A binder to this site on an Alteromonadales thioesterase faces a mixed surface of acidic and nonpolar side chains, spread over helices, a strand and loops. Burying the nonpolar groups is favorable, but any carboxylate stripped of water along with them needs a new polar partner.

Target sequence: MSRLIEKIKPRFNDTDALAHINNTVIPVWCEAAREPIFEIFNPGMNIEQWNLIVAGYEVQLNAPSYFGREIRVETWVSKLGNASFEVSQALFQDDKQFALQKTTMVHFDYQANKSAPIPVAIRAQLQQLS

Starting nanobody (VHH) sequence: QVQLVETGGGLVQPGGSLKLSCAASGSISRFYAMGWYRQAPGKQRELVATMNRKGKIKSEDSVKGRFTISRDNAKNTVYLQMNSLKPEDTAVYYCNAFPPGFRNGRYWGQGTQVTVSS

In silico complex, binder last:
Amino acid sequence: MSRLIEKIKPRFNDTDALAHINNTVIPVWCEAAREPIFEIFNPGMNIEQWNLIVAGYEVQLNAPSYFGREIRVETWVSKLGNASFEVSQALFQDDKQFALQKTTMVHFDYQANKSAPIPVAIRAQLQQLS
Amino acid sequence: QVQLVETGGGLVQPGGSLKLSCAASGSISRFYAMGWYRQAPGKQRELVATMNRKGKIKSEDSVKGRFTISRDNAKNTVYLQMNSLKPEDTAVYYCNAFPPGFRNGRYWGQGTQVTVSS
């Protein structure tokens, strides 16, 4: 099993008045950390060929996190269906997990306006991140 | 909702240069891609150049070496430097943005006219 790793330096605007990370930024960081998955489905991120949507996400908050310390996001595929898959992302500061986000993604044909099966070659790449 | 405003179009002689600007109402550093399309009279809108969030550029073959896309994240502005302009570059140039979101909508500016004529 292989996890994607992304390191993020929180900006001042990502914090509340007590220098804690504003929890509403977690989905934004998680979206940024999913970019390698976007590249798997759409090499070069060609807007004419965009083929993913988000069906939903949930965030579990485990501990506070703080300004001035680096964030590590670990990303993996935790469920793999026919057209949909679940991306799990654990967020760490100083090796302590402070949040977990689960995002449901769907392979989507925008021209037909419906989901489409995950192609075999893409499925194989997602399995390497399981 | 993202608003895009293009500027910098105009009339120029063949071989001349223009620089287009597209100011966005949101933080462009988070957009999946931004770029430029053009539409000549009687033709379909076509890709000119795009830049994704990591700075990777895709350009139409007919403009490679002549047109350069760039951006300034602090000003939320994307640019198209157009050199060695030819009459076939005459078109309305549109800025396009592809921000994050449900179904990842694409947003267009109103366009700026570029006319290359002697």

All structures and binding outcomes described here were predicted computationally, and none was measured. Residues are numbered sequentially along each chain, not by an antibody scheme, and all changes were made in the binder.

### Variant 1

Y32L+R53L put leucines in CDR1 and CDR2 of the starting design, which had no reliably modelled position on the target. Computed binding went down. The variant could not be placed either, so no contacts explained the decline.

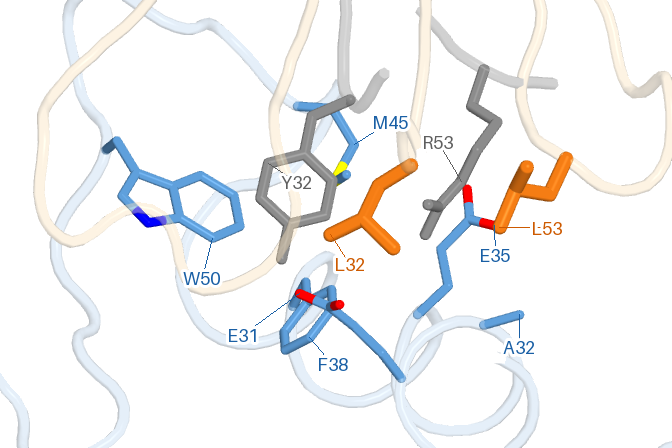
Y32L+R53L is shown near target Glu31, Glu35 and Phe38, with old side chains gray, new ones orange and target residues blue. Only one of the repeated predictions is pictured each time, with dashes for its possible hydrogen bonds; a bond that most other predictions lack is treated as absent in the text.

### Variant 2

Y32E+N96H+F98Y+P100G added an acid to CDR1 and altered CDR3 of the unplaced starting design. The variant scored below this incumbent and also lacked a dependable pose. Added negative charge may have suited the acidic site poorly, though no structure supported that inference.

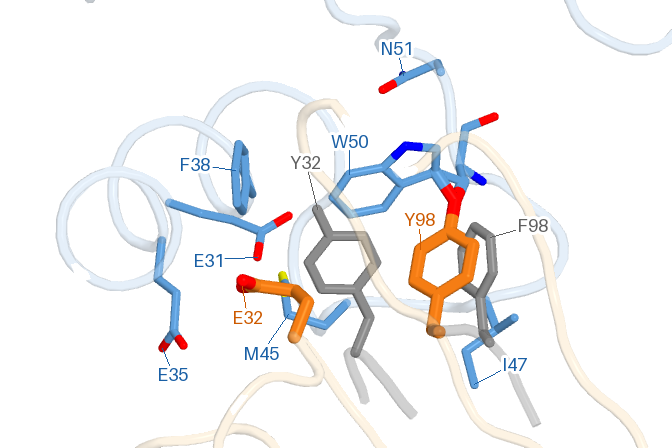
Y32E+F98Y is shown with target Glu31, Glu35, Ile47 and Trp50.

### Variant 3

R53G+F98Y+R103M+R106Y removed three arginines and added a ring hydroxyl at position 98, again with no established contacts to consult. The result was a poorer predicted binder. Its placement remained uncertain, leaving lost charge attraction only a conjecture.

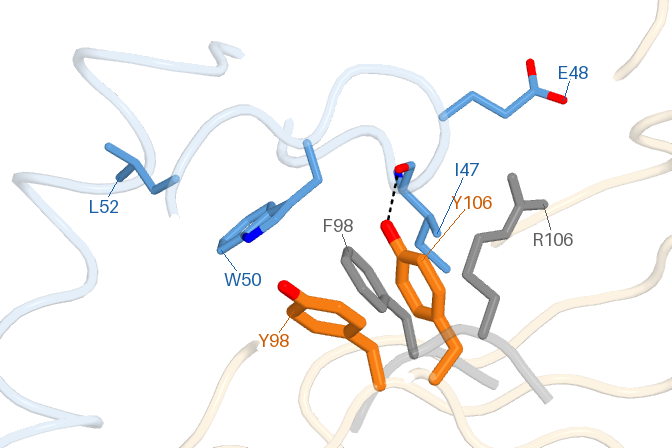
F98Y+R106Y is shown with target Ile47, Glu48, Trp50 and Leu52.

### Variant 4

K54R+K58N replaced two CDR2 lysines whose partners were undefined. Computed binding rose sharply, and this variant became the incumbent.

The binder now adopted a defined pose, in which Arg54 formed a salt bridge with target Glu35 and Asn58 lay against target Gly44. Arginine's broad guanidinium may have engaged the acid more readily, and the shorter asparagine may have fitted the loop better. Neither change was tested alone.

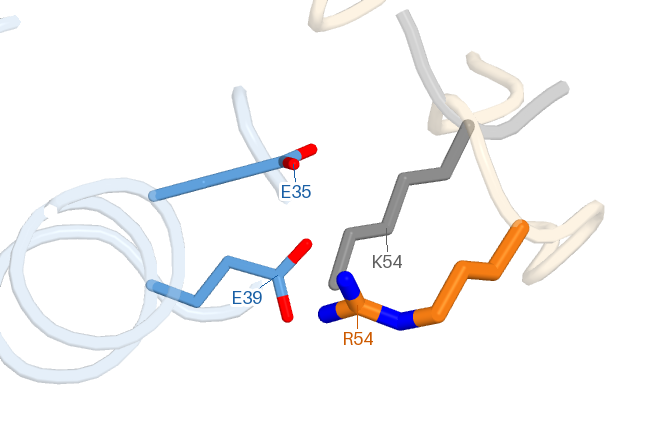
K54R is shown with target Glu35 and Glu39.

### Variant 5

T50W+F98L+F102M+R106K altered four contacting residues. Thr50 had hydrogen-bonded to the backbone of target Gly44, Phe98 had rested on target Met45, Ile47 and Trp50, and Arg106 had met the same isoleucine. Phe102 had touched target Trp50, Leu52 and Ile53, its backbone bonding to target Glu31.

The variant scored far below the incumbent and lost any reliable pose. A bulky tryptophan replacing a small hydrogen-bonding residue was one plausible cause, and the removal of two aromatic rings another.

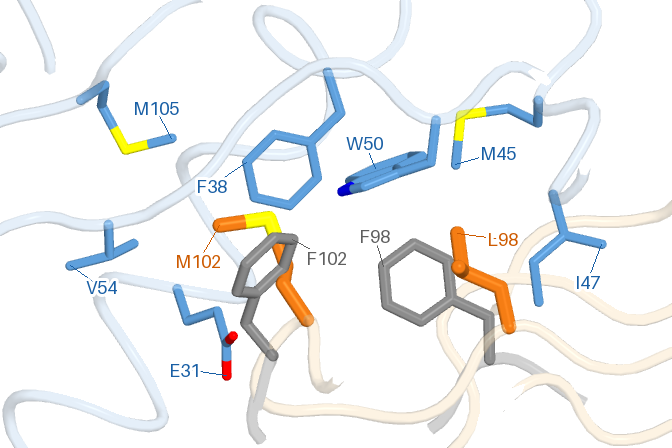
F98L+F102M is shown with target Glu31, Met45, Ile47 and Trp50.

### Variant 6

Y32D+R53H+N58Y+R106M spanned all three CDRs. Tyr32 had contacted target Glu31, Ala32, Glu35 and Phe38, hydrogen-bonding to Glu31 and the Ala32 backbone. Binder Arg53 had formed salt bridges with target Glu6 and Glu35, while binder Asn58 and Arg106 had touched target Gly44 and Ile47, respectively.

Computed binding fell steeply, and no trustworthy pose remained. Placing an aspartate near glutamates while removing a salt-bridging arginine probably spoiled the charge match.

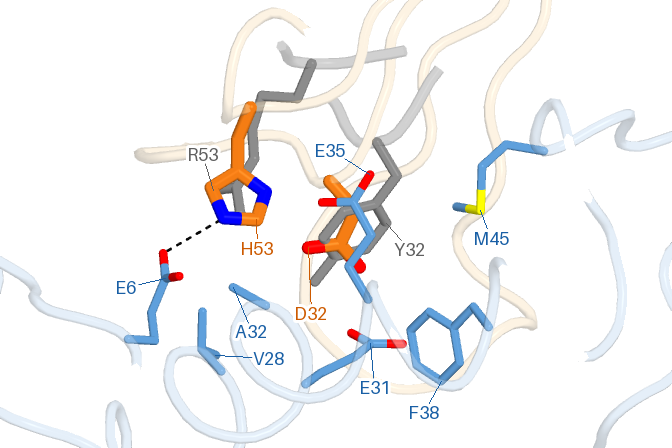
Y32D+R53H is shown with target Glu6, Glu31 and Glu35.

### Variant 7

Y32F+R106P removed the hydroxyl from the tyrosine that bonded to target Glu31 and Ala32, and replaced the arginine lying on target Ile47. This was a much poorer predicted binder.

Phe32 kept the ring's contacts and reached target Met45, but made neither hydrogen bond. Pro106 still touched target Ile47. Binder Tyr37 exchanged packing against target Ile47 and Glu48 for a hydrogen bond to Asn46. In this pose, target Glu31 may have been left short of a polar partner.

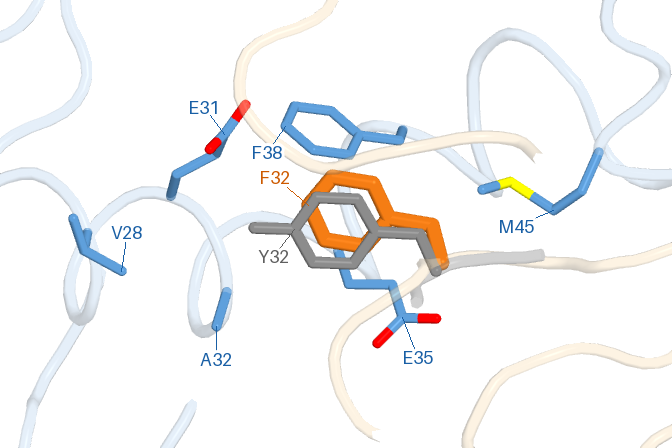
Y32F is shown with target Glu31, Ala32, Phe38 and Met45.

### Variant 8

F98W+P100R+G101R+G105M enlarged four CDR3 residues. Phe98 had lain on target Met45, Ile47 and Trp50, and the binder's Gly101 backbone had bonded to target Glu31. Binder Pro100 and Gly105 had only grazed target Glu31 and Ile47, respectively. The variant scored below the incumbent.

Trp98 added target Asn46 as a neighbor, Arg100 met target Ala32 and Glu35, and Arg101 met target Val28, while Met105 found no consistent partner. Binder positions 32 and 101 both lost their hydrogen bonds to target Glu31, which may have outweighed the new packing.

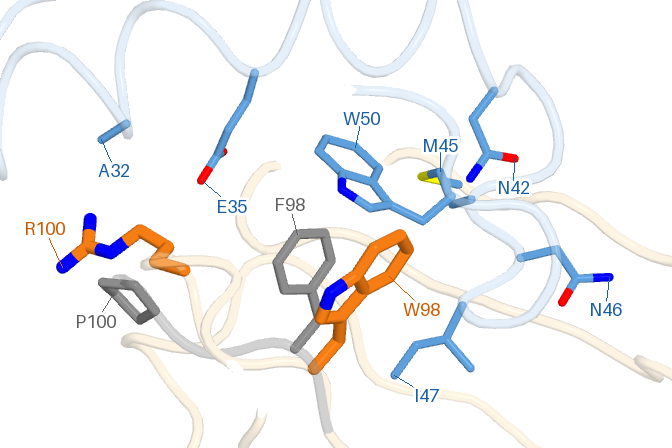
F98W+P100R is shown with target Ala32, Glu35, Asn46 and Trp50.

### Variant 9

R30E+P100Y+F102I+R106V reversed the charge of an arginine that sat against target Arg11. It also replaced the proline brushing target Glu31, the phenylalanine on target Trp50, Leu52 and Ile53, and the arginine on target Ile47. Computed binding went down substantially.

Glu30 formed a salt bridge with target Arg11, Tyr100 met target Ala32, and Val106 stayed on target Ile47. Ile102 kept the backbone bond to target Glu31 but not the ring's packing, a loss the new salt bridge may have been unable to offset.

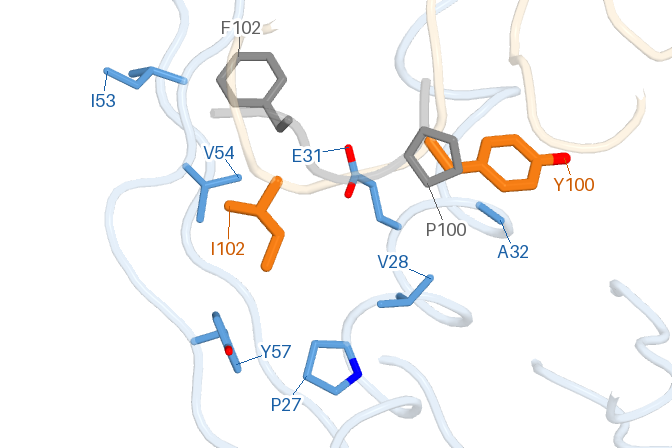
P100Y+F102I is shown with target Glu31, Ala32 and Ile53.

### Variant 10

Y32F+R54K+P99N+F102L changed the tyrosine bonded to target Glu31, the arginine paired with target Glu35, a proline without lasting contacts, and the phenylalanine against target Trp50. The variant scored far below the incumbent.

The binder shifted, and its Thr50 lost the bond to target Gly44. Phe32 lay against target Glu35, Phe38, Met45 and Trp50, and Lys54 bonded to target Glu6 and the Ala32 backbone. Binder Asn99 had no stable partner, and Leu102 moved to target Val54 and Ala55. New salt bridges elsewhere apparently did not compensate for the disturbed hydrogen bonds and packing.

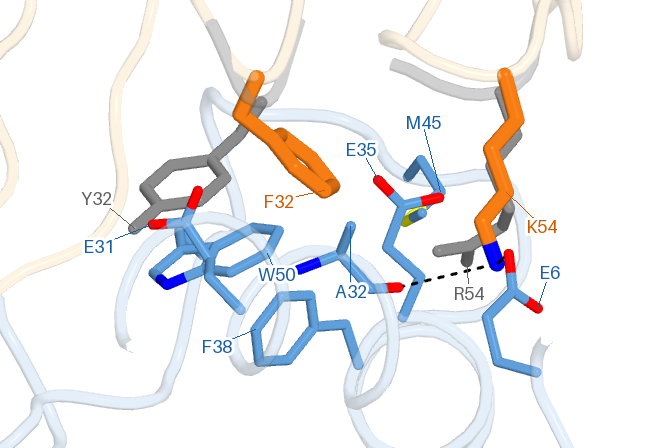
Y32F+R54K is shown with target Glu6, Glu35 and Phe38, the old binder overlaid on the new pose.

### Variant 11

N96L+F102I replaced an asparagine touching target Ile47 and the phenylalanine that engaged target Glu31, Trp50, Leu52 and Ile53. Computed binding declined.

In a shifted pose, Leu96 remained on target Ile47, whereas Ile102 met target Val54 and lost the backbone bond to Glu31. Every aliphatic replacement at binder position 102 had accompanied a decline, suggesting a preference for the ring, although none was made alone.

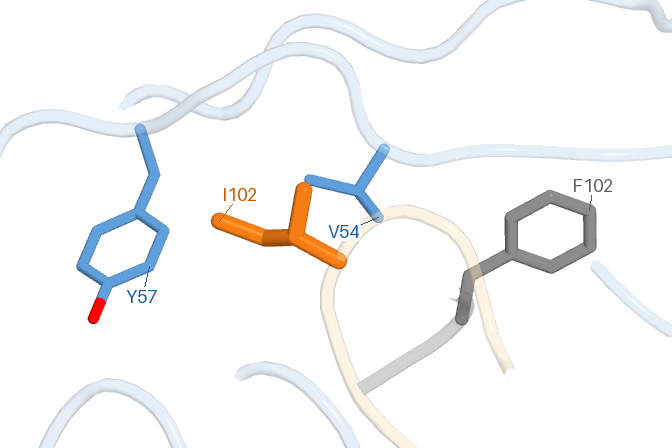
F102I is shown with target Val54 and Tyr57, the old binder overlaid on the new pose.

### Variant 12

R30I+P100S removed the positive charge beside target Arg11 and the proline skimming target Glu31. Computed binding was essentially unchanged, and the incumbent was kept.

The pose moved, leaving Ile30 in faint contact with target Arg11 and Ser100 with target Glu31 and Glu35. Binder Phe102 came off target Trp50. Relief of repulsion may have balanced the lost packing.

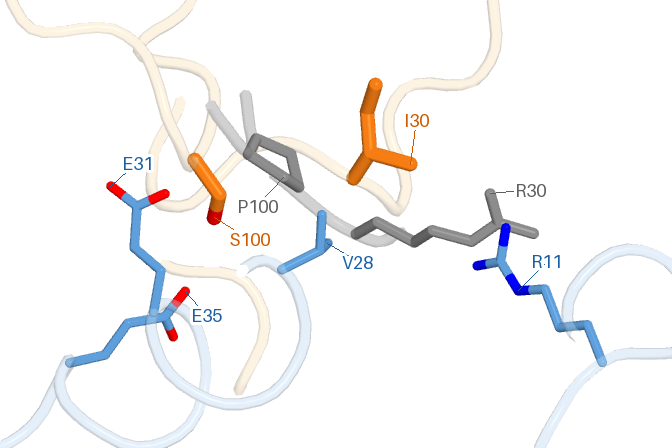
R30I+P100S is shown with target Arg11, Glu31 and Glu35.

### Variant 13

T50F+F98Y replaced the threonine bonded to target Gly44 and added a hydroxyl to the ring on target Met45, Ile47 and Trp50. The variant was a far poorer predicted binder and could not be placed reliably. As in variant 5, a large aromatic at position 50 may have crowded the target loop, though the new hydroxyl could also have contributed.

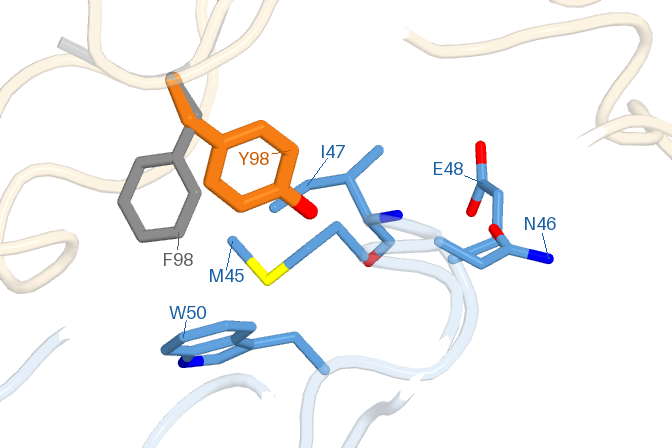
F98Y is shown with target Met45, Ile47 and Trp50, the variant overlaid on the earlier design's pose.

### Variant 14

Y32N+R106V shortened the tyrosine lying across target Glu31, Ala32, Glu35 and Phe38, and the arginine on target Ile47. Computed binding dropped sharply, with no dependable pose. Because Val106 had been compatible with a pose in variant 9, the loss of the ring at position 32 seemed the likelier cause.

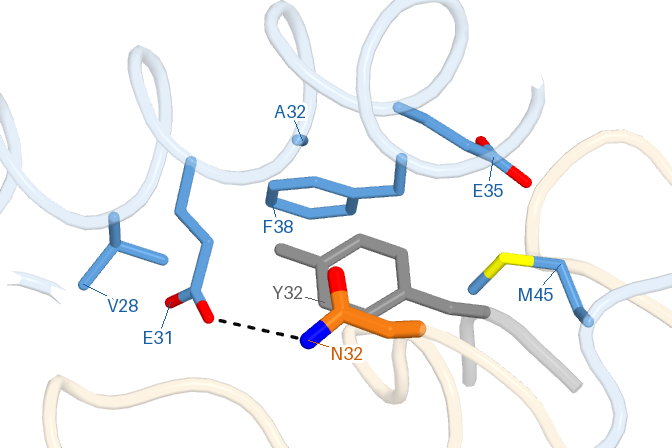
Y32N is shown with target Glu31, Ala32, Glu35 and Phe38.

### Variant 15

Y32F+F98H+P99S+R106P altered the tyrosine bonded to target Glu31 and Ala32, the phenylalanine on target Met45, Ile47 and Trp50, a proline with no regular partner, and the arginine on target Ile47. The variant scored far above the incumbent and replaced it.

The binder settled differently. Phe32 had no persistent contact, His98 and Pro106 lay on target Ile47, and Ser99 hydrogen-bonded to target Glu31. Binder Arg30 gained bonds to target Asp14 and the Lys9 backbone, binder Phe31 reached target Ile8, and binder Thr50 released target Gly44.

Since Y32F+R106P alone had fared badly, F98H+P99S made the difference in that background. Serine may have replaced the tyrosine as a partner for target Glu31, while loss of Pro99 let CDR3 rearrange.

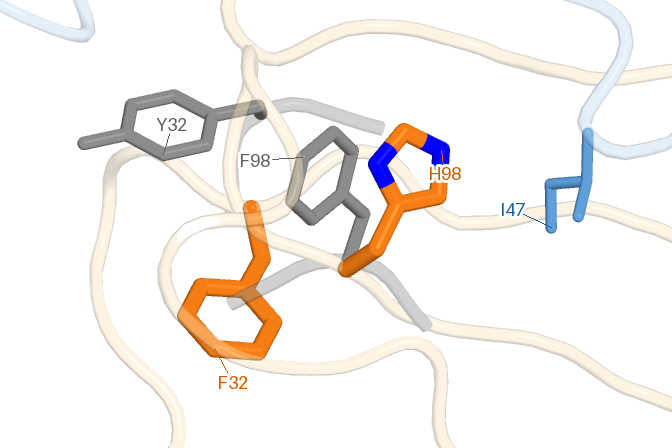
Y32F+F98H is shown with target Ile47, the old binder overlaid on the new pose.

### What the predictions favored

Variant 15 was the best design overall, carrying Y32F+K54R+K58N+F98H+P99S+R106P. It was a far better predicted binder than the start, with a confidently modelled interface.

Final sequence: QVQLVETGGGLVQPGGSLKLSCAASGSISRFFAMGWYRQAPGKQRELVATMNRRGKINSEDSVKGRFTISRDNAKNTVYLQMNSLKPEDTAVYYCNAHSPGFRNGPYWGQGTQVTVSS

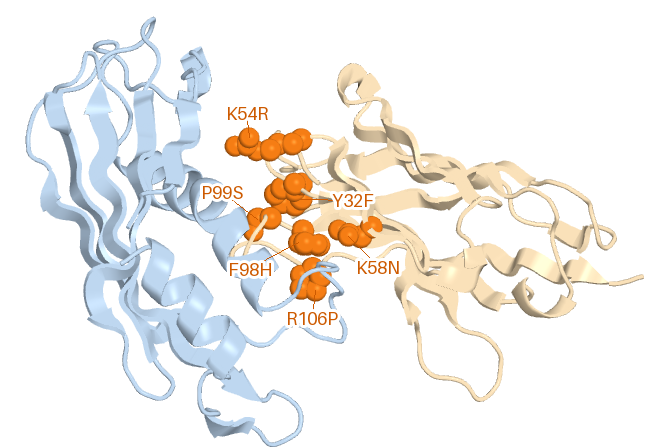
The final complex is shown with the target pale blue, the binder pale orange and side chains differing from the start as orange spheres.

The predictions favored basic side chains facing the target's acids. Binder Arg53 paired with target Glu6 and Glu35, Arg54 with target Glu6, Lys56 with target Glu39, and Arg30 with target Asp14. Target Glu31 took hydrogen bonds from the binder's Ser99 and the backbone of residues 101 to 103.

They also favored rings against the nonpolar patches: binder Phe31 on target Ile8, Val28, Trp29 and Ala32, binder Pro100 along the helix bearing target Phe38, and binder Phe102 on target Ile47 and Trp50. Binder Tyr37, Asn96, His98, Pro106 and Trp108 surrounded that isoleucine, and the compact Asn58 met target Gly44.

Because changes always came in groups, the liabilities were inferred. The predictions disfavored bulky aromatics at binder position 50, nonaromatic residues at 32 and 102, removal of Arg53, and loss of hydrogen bonds to target Glu31 without replacement.